# Interface edits in an antibody Fv directed at a HicB family antitoxin

## The starting interface

The starting design was an antibody Fv modelled across the strands and a neighbouring helix of its target, a type II toxin-antitoxin system HicB family antitoxin from Ignavibacteriota. All structures and outcomes came from a predictive model, and none was measured experimentally.

Target sequence: MKKEYLIIVEKGKNNLSAYVPDLPGCIATAATEKELLKLMEEGIEIHISDMRQRGYRIPSPKTKGFKIETAA

Starting design: VH: QVQLQQSGAELVKPGASVKLSCKASGYTFTRYLMNWVRQRPEQGLEWIGWILIQIGQTQYNEKFKGKATLTTDTSSSTAYMQLSRLTSEDSAVYFCARGTFFSGLPYWGQGTLVTVSA VL: DIVMTQSPATLSVTPGDRVSLSCRASQSIRSFLHWYQQKSHESPRLLIKYAKKLMSGIPSRFSGSGSGSDFTLSINSVEPEDVGVYYCQNSIPLSPTFGAGTKLELK

The two are predicted to dock like this:
Amino acid sequence: MKKEYLIIVEKGKNNLSAYVPDLPGCIATAATEKELLKLMEEGIEIHISDMRQRGYRIPSPKTKGFKIETAA
Amino acid sequence: QVQLQQSGAELVKPGASVKLSCKASGYTFTRYLMNWVRQRPEQGLEWIGWILIQIGQTQYNEKFKGKATLTTDTSSSTAYMQLSRLTSEDSAVYFCARGTFFSGLPYWGQGTLVTVSA
Amino acid sequence: DIVMTQSPATLSVTPGDRVSLSCRASQSIRSFLHWYQQKSHESPRLLIKYAKKLMSGIPSRFSGSGSGSDFTLSINSVEPEDVGVYYCQNSIPLSPTFGAGTKLELK
Repeated sequence: MKKEYLIIVEKGKNNLSAYVPDLPGCIATAATEKELLKLMEEGIEIHISDMRQRGYRIPSPKTKGFKIETAA
Repeated sequence: QVQLQQSGAELVKPGASVKLSCKASGYTFTRYLMNWVRQRPEQGLEWIGWILIQIGQTQYNEKFKGKATLTTDTSSSTAYMQLSRLTSEDSAVYFCARGTFFSGLPYWGQGTLVTVSA
Repeated sequence: DIVMTQSPATLSVTPGDRVSLSCRASQSIRSFLHWYQQKSHESPRLLIKYAKKLMSGIPSRFSGSGSGSDFTLSINSVEPEDVGVYYCQNSIPLSPTFGAGTKLELK
């Protein structure tokens, strides 16, 4: 069953960082968005594999992101 | 630059508790894991746990559950570790170290020596 | 928990030697393996991240190799300043544990 986890990307001073609201500890930084998303995909996969090996339930994706336009 | 400044050495009696601090300085907008690591005399590095600073979520090495409690004060950019029911086995240097899932731990504090003596 | 096993425990060398330090994980950690150097009375220093990526400012004589569960830190020509203890660590969130370390010392 495919699952989709929301990734939040934040711009830092000299890099980008990302975290997964529904998977604590899955945090990465990188210089570019392309590099960051590749690291996050790989990191999520290995973290889920580790949880399965331990017999843990995999947290369901519960977080959604929306963009709301406001008056500047 | 990110710098981690740890609280000063502690001399305590068995059975007491101690609360160690680790203050991050430098300009950061990124989320991170603050790790705590023990090093007993002439021994290796032992991972104690981490705390996700922005939301306070923790993960502990099973060996340290009930011994260590990790907390944060985000307004002061400070992480804390409380060690409970101290024994001589807890005498060690305690490091804080900041990193992410992928980068390992590029930033380390200078360590806090805790000495437990009767 | 993920157990990180380092060998040898101690390695006695002469300057100029090529050395290899082994680290094995009890399960696959892909490339989420990091190497640290700790000199006497100092905090650990990150040398290599992601098994193979040398950190900025680290001499090119250091290199890392491996993936999955078997990893190696190599020093192609040891210098006296390399004396210290070397640790590997996985960064898997539930159990980011260290190996016991390899002490590098001069003969």

Residues are numbered sequentially along each chain. The heavy chain lay against target E10, S17, Y19 and the stretch from P24 to A28, with CDR-H3 also reaching the helix. The light chain followed that helix from target E42 to R54.

## Heavy-chain loops at the target strands

Round 1 changed T to E at position 100 of the heavy chain, where the threonine rested on target I27 and A28. The variant ranked about level with the starting design, which remained the parent, the best design so far. Glutamate kept both contacts and reached target T29, but losses elsewhere, including the hydrogen bond from heavy R31 to target Y19, may have offset this.

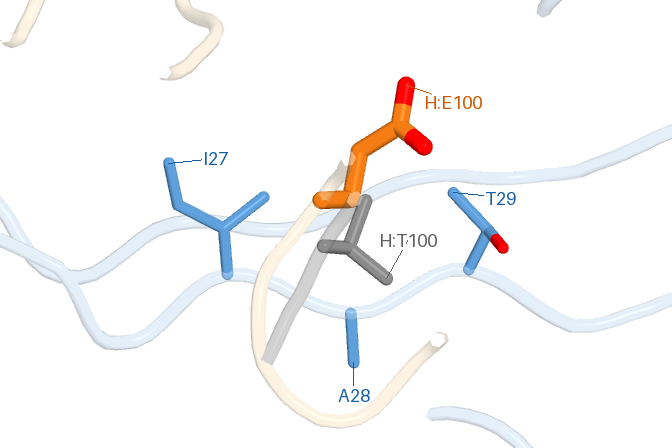
Heavy T to E at position 100, with the old side chain in gray, the new one in orange and target I27, A28 and T29 in blue. In every panel, a dashed line is a polar contact in that particular model; only those that persist from model to model count as bonds in the text.

Round 2 combined two heavy-chain edits, Y to R at position 32 and L to R at position 33. The tyrosine had grazed target I27, and the leucine had packed against it. The pair ranked lower and was dropped. Heavy R32 only brushed target S17, I27 and T29, and heavy R33 barely reached target G25. Charged side chains probably made poor cover for the hydrophobic I27, although neither edit could be blamed alone.

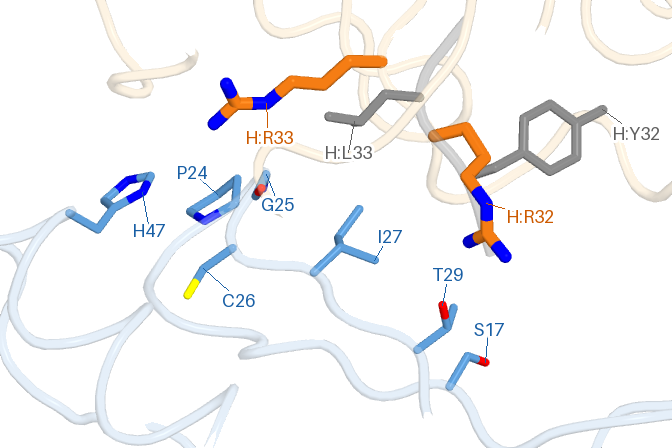
Heavy Y to R at position 32 and L to R at position 33, with target residues including S17, G25, I27 and T29.

Round 3 paired Y to F at position 32 with Q to Y at position 57, again in the heavy chain. The old residues had skimmed target I27 and leaned on target P24, respectively. By the model, this variant was more likely to bind, and it became the parent. Both positions kept their partners, while heavy F29 gained packing against target E10, N15 and L16 and a few other contacts lapsed. An aromatic ring often sits well against proline, but the gain could not be assigned to either edit.

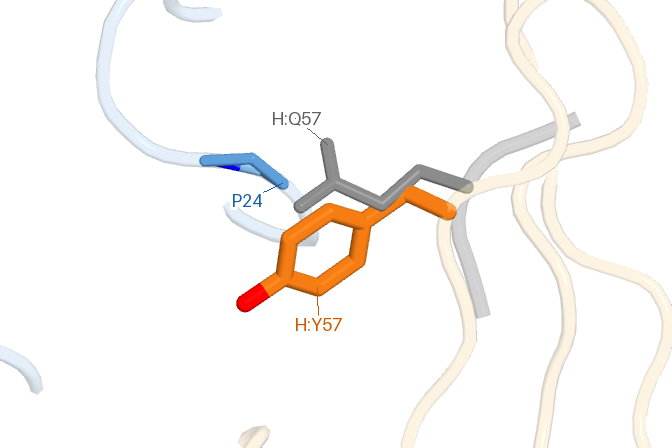
Heavy Q to Y at position 57, beside target P24.

## Light-chain loops along the target helix

In round 4, the edit was L to Y at position 94 of the light chain. This CDR-L3 leucine sat among target H47, M51, R54 and Y56. The variant ranked far lower and was discarded. Tyrosine lost the contact with target R54, and across the interface heavy F29 left target E10, G12 and N15. The larger ring may have fitted only by shifting the whole Fv.

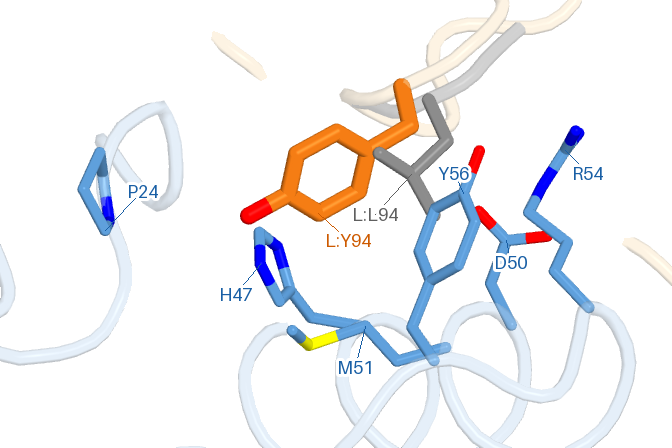
Light L to Y at position 94, with target H47, M51, R54 and Y56.

Round 5 replaced the same light-chain leucine, in the same surroundings, through L to V at position 94. The ranking barely moved, and the parent stood. Valine held target R54 and Y56 but no longer reached H47 or M51, while light P93 gained contact with target G25 and heavy T100 hydrogen-bonded to the target I27 backbone. A smaller aliphatic group appeared adequate.

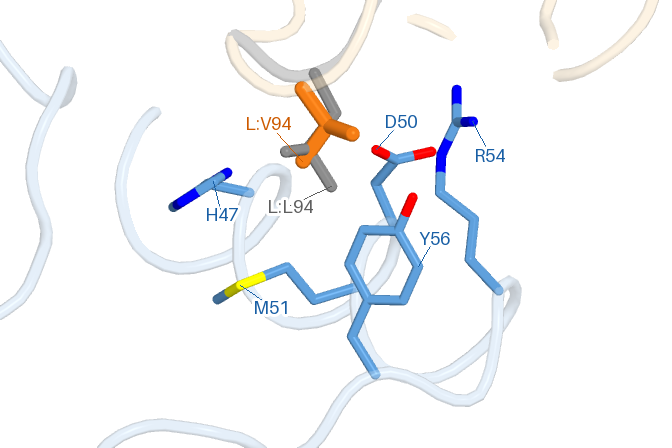
Light L to V at position 94, with target H47, M51, R54 and Y56.

Round 6 introduced F to Y at position 32 of the light chain, whose CDR-L1 ring lay over target E42, G43 and I46. The model rated the variant far less likely to bind, so the parent was retained. Tyrosine still met target I46, but it hydrogen-bonded to E42 instead of packing there, and it left G43. Glycine exposes a flat patch of helix, and the added hydroxyl may have kept the ring from lying on it.

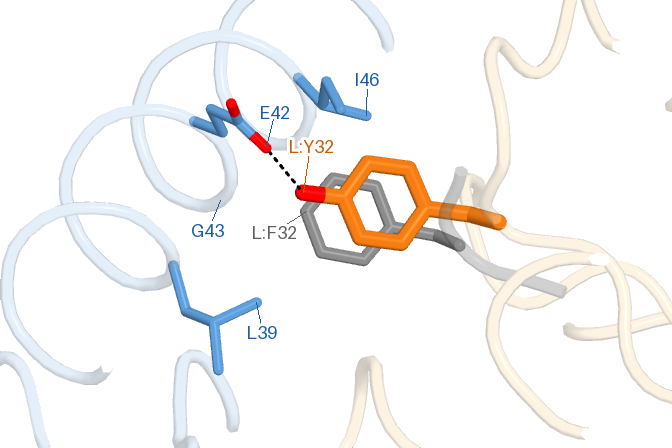
Light F to Y at position 32, near target E42, G43 and I46.

Round 7 removed that ring from target E42, G43 and I46 with F to V at position 32 of the light chain. This design ranked lower and was not kept. Valine made only glancing contact with target I46, presumably because it was too short to cover the patch.

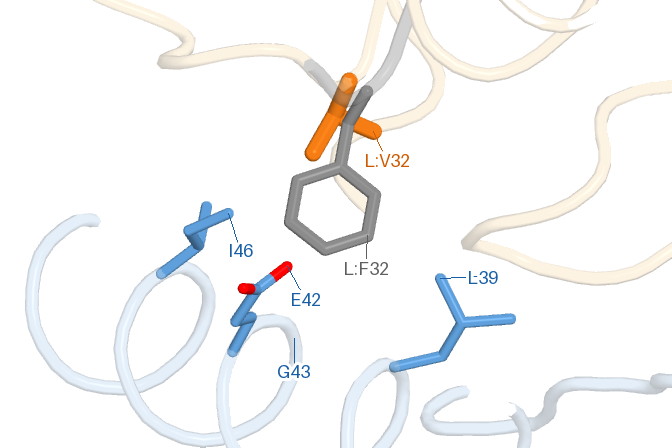
Light F to V at position 32, near target E42, G43 and I46.

## Heavy-chain hydrogen bonds to the strands

Round 8 changed T to N at position 30 of the heavy chain. In the parent, this threonine packed against target E10 and hydrogen-bonded to it through both backbone and side chain. Binding became less likely by the model, and the edit was dropped. Asparagine bonded to target S17 instead, and heavy F29 lost target N15, L16 and S17. Despite gains elsewhere, the result suggested that the threonine helped hold CDR-H1 in place.

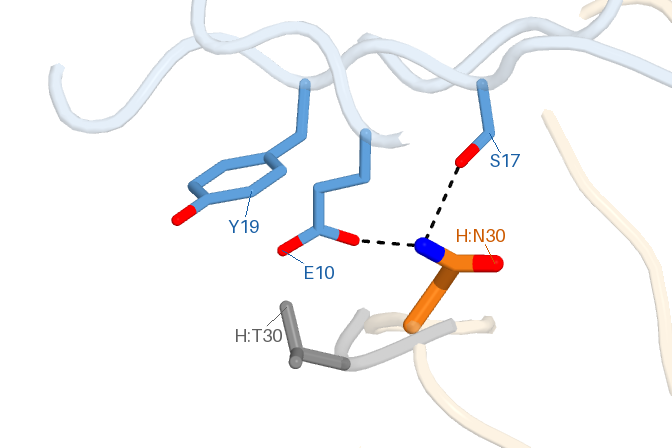
Heavy T to N at position 30, with target E10, S17 and Y19.

In round 9, S to Q at position 103 of the heavy chain lengthened a residue that hydrogen-bonded to the target T29 backbone. The variant ranked alongside the parent and did not replace it. Glutamine preserved the bond and added contact with target L39, a gain perhaps cancelled by the cost of ordering a flexible side chain.

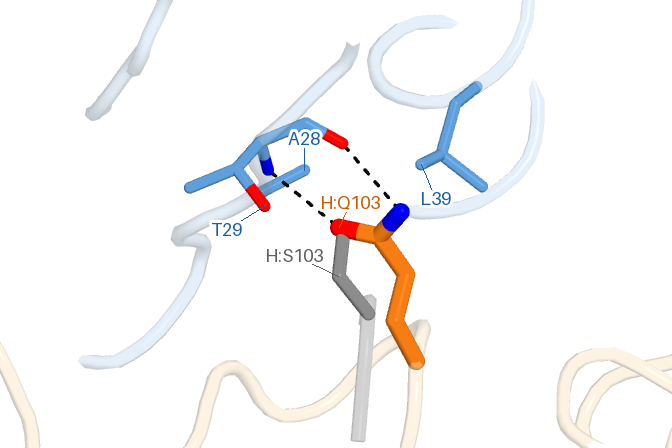
Heavy S to Q at position 103, with target A28, T29 and L39.

## CDR-H3 and CDR-L3

Round 10 made the edit F to I at position 101 of the heavy chain, where the backbone was hydrogen-bonded to that of target I27. It ranked higher and was carried forward. Isoleucine itself only grazed target G25 and I27. However, heavy T100 now bonded to the target I27 backbone, heavy S103 met target A28, and light P93 met target G25. The smaller side chain may have let its neighbours settle closer.

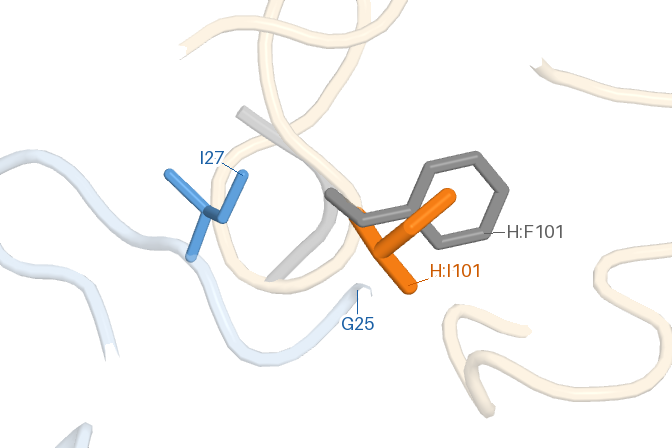
Heavy F to I at position 101, beside target G25 and I27.

Round 11 tested S to T at position 91 of the light chain, a site without persistent target contact. The variant ranked below the parent and was set aside. Threonine made no lasting contact either, so the contacts did not explain the decline.

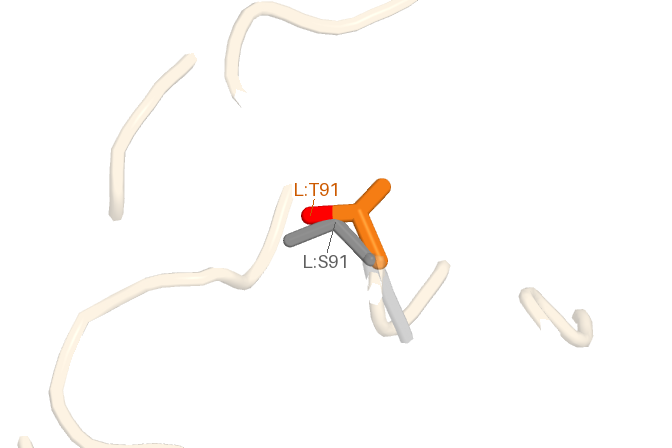
Light S to T at position 91, with no target residue near enough to be drawn.

Round 12 changed F to S at position 102 of the heavy chain. The phenylalanine touched target C26, I27, A28, L39, M40 and G43 and shared a backbone hydrogen bond with I27. The model judged the variant more likely to bind, making it the new parent. Serine retained target A28 and L39 and hydrogen-bonded to the T29 backbone. Heavy I101 took over the backbone bond to target I27 and packed against G43, and light Q27 bonded to target D50, although heavy T100 and S103 lost contacts. Removing the ring plausibly let CDR-H3 align better with the strand edge.

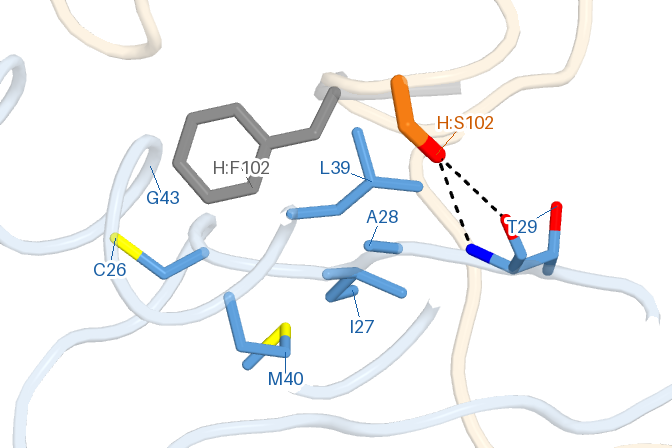
Heavy F to S at position 102, with target residues including I27, A28, T29 and L39.

In round 13, the edit was S to G at position 95 of the light chain, where serine only brushed target R54. The ranking was essentially unchanged, and the parent stayed. Glycine made the same marginal contact, suggesting that the side chain contributed little.

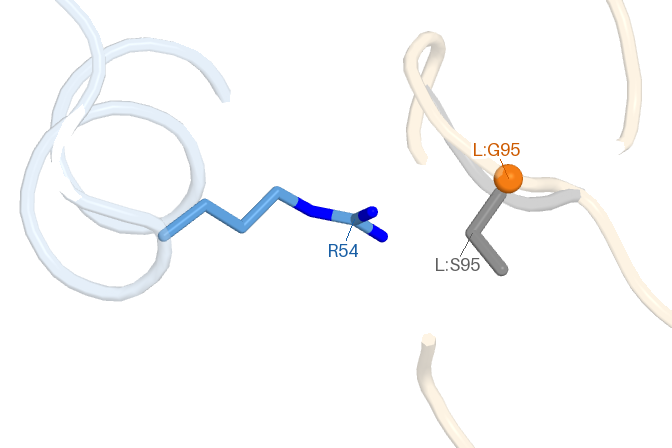
Light S to G at position 95, near target R54.

## CDR-H1 beside target I27

Round 14 introduced F to V at position 32 of the heavy chain, whose ring barely reached target I27. By the model, binding was about as likely as before, and the parent was kept. Valine also just grazed that residue, so an aromatic ring seemed unnecessary here.

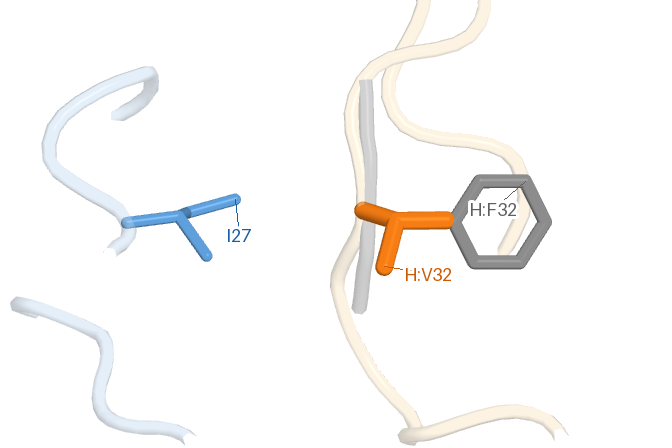
Heavy F to V at position 32, beside target I27.

## Light-chain packing on the helix face

Round 15 applied L to G at position 94 of the light chain, removing the side chain that lay among target H47, M51, R54 and Y56. The design ranked far lower and was rejected. Glycine made only a faint contact with target D50, and heavy F29 lost target E10, G12 and N15, as in round 4. Together with the tyrosine and valine results, this suggested that a medium-sized aliphatic group here steadied the whole pose.

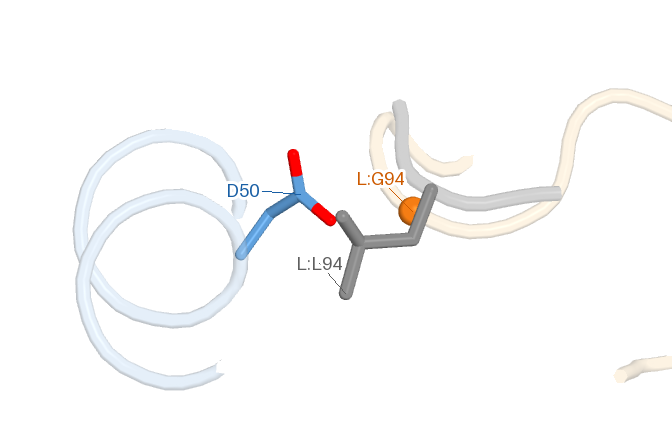
Light L to G at position 94, near target D50, with the old binder laid onto the new pose.

Round 16 changed P to F at position 93 of the light chain, where proline rested against target G25 and H47. The variant was far less likely to bind, by the model, and was not carried forward. It could not be placed reliably on the target, so its contacts were unknown. The bulky ring may have crowded the helix, or CDR-L3 may have needed proline to hold its shape.

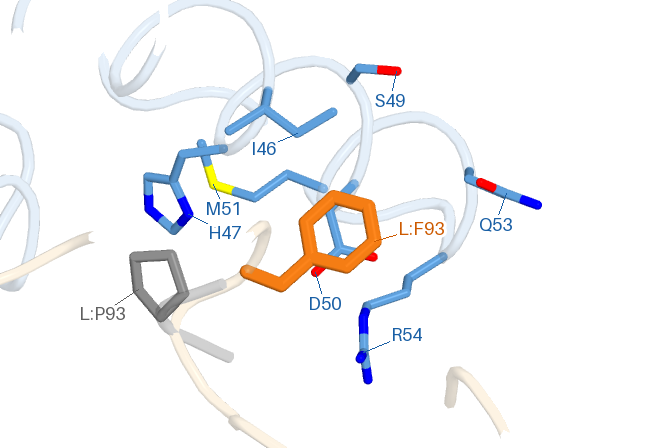
Light P to F at position 93, with the variant laid onto the parent's pose near target I46, H47, D50 and R54.

Round 17 tested F to N at position 32 of the light chain, replacing the ring over target E42, G43 and I46. The variant ranked lower, leaving the parent in place. Like valine, asparagine scarcely reached target I46, and it probably lacked the broad nonpolar face that suited this patch.

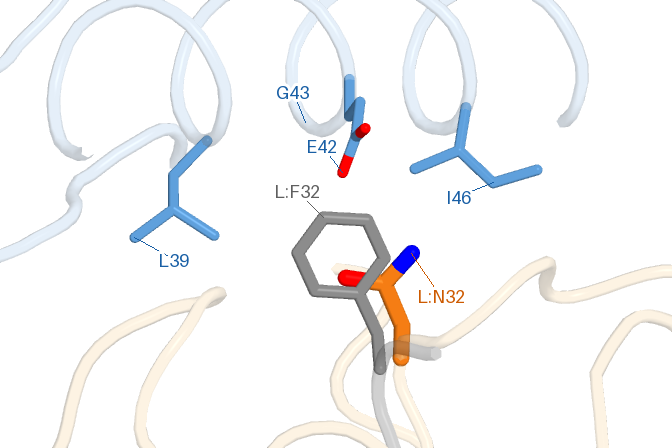
Light F to N at position 32, near target E42, G43 and I46.

## The complete interface

The best design was the one from round 12. It carried four heavy-chain edits: Y to F at position 32, Q to Y at position 57, F to I at position 101 and F to S at position 102. It ranked far higher than the starting design, and its interface was predicted with confidence.

Final design: VH: QVQLQQSGAELVKPGASVKLSCKASGYTFTRFLMNWVRQRPEQGLEWIGWILIQIGYTQYNEKFKGKATLTTDTSSSTAYMQLSRLTSEDSAVYFCARGTISSGLPYWGQGTLVTVSA VL: DIVMTQSPATLSVTPGDRVSLSCRASQSIRSFLHWYQQKSHESPRLLIKYAKKLMSGIPSRFSGSGSGSDFTLSINSVEPEDVGVYYCQNSIPLSPTFGAGTKLELK

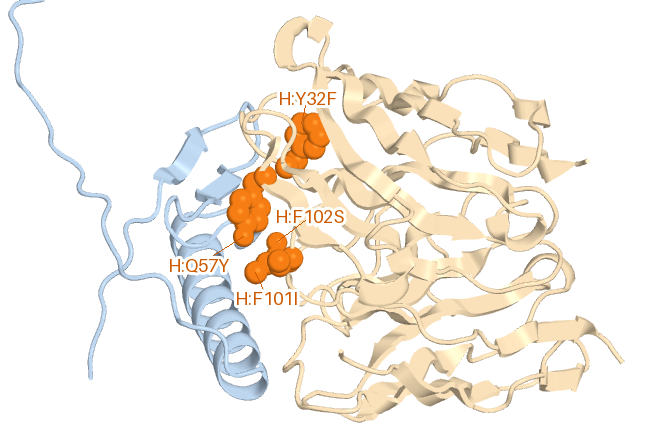
The whole final complex, with the target in pale blue, the binder in pale orange and side chains that differ from the start as orange spheres.

Along the target strands, the predictions favored a compact CDR-H3 that hydrogen-bonded to the backbone. Heavy I101 paired with target I27 and heavy S102 with target T29, and each ranked above phenylalanine. Threonine was preferred to asparagine at heavy position 30, where it held target E10 beside the packing of heavy F29. Heavy L33 covered target I27 and heavy Y57 lay on target P24, although neither position was edited alone. Single edits at heavy positions 32, 100 and 103 and light position 95 made little difference.

Along the target helix, the predictions favored closely fitted nonpolar side chains on the light chain: phenylalanine at position 32 over target G43 and I46, proline at position 93 against target G25 and H47, and leucine or valine at position 94 beside target R54 and Y56. They disfavored adding a hydroxyl to the phenylalanine or shrinking it, placing aromatic rings at light positions 93 or 94, and stripping the side chain from the latter. Paired arginines near target I27 and threonine at light position 91 were also changes to avoid, by the model.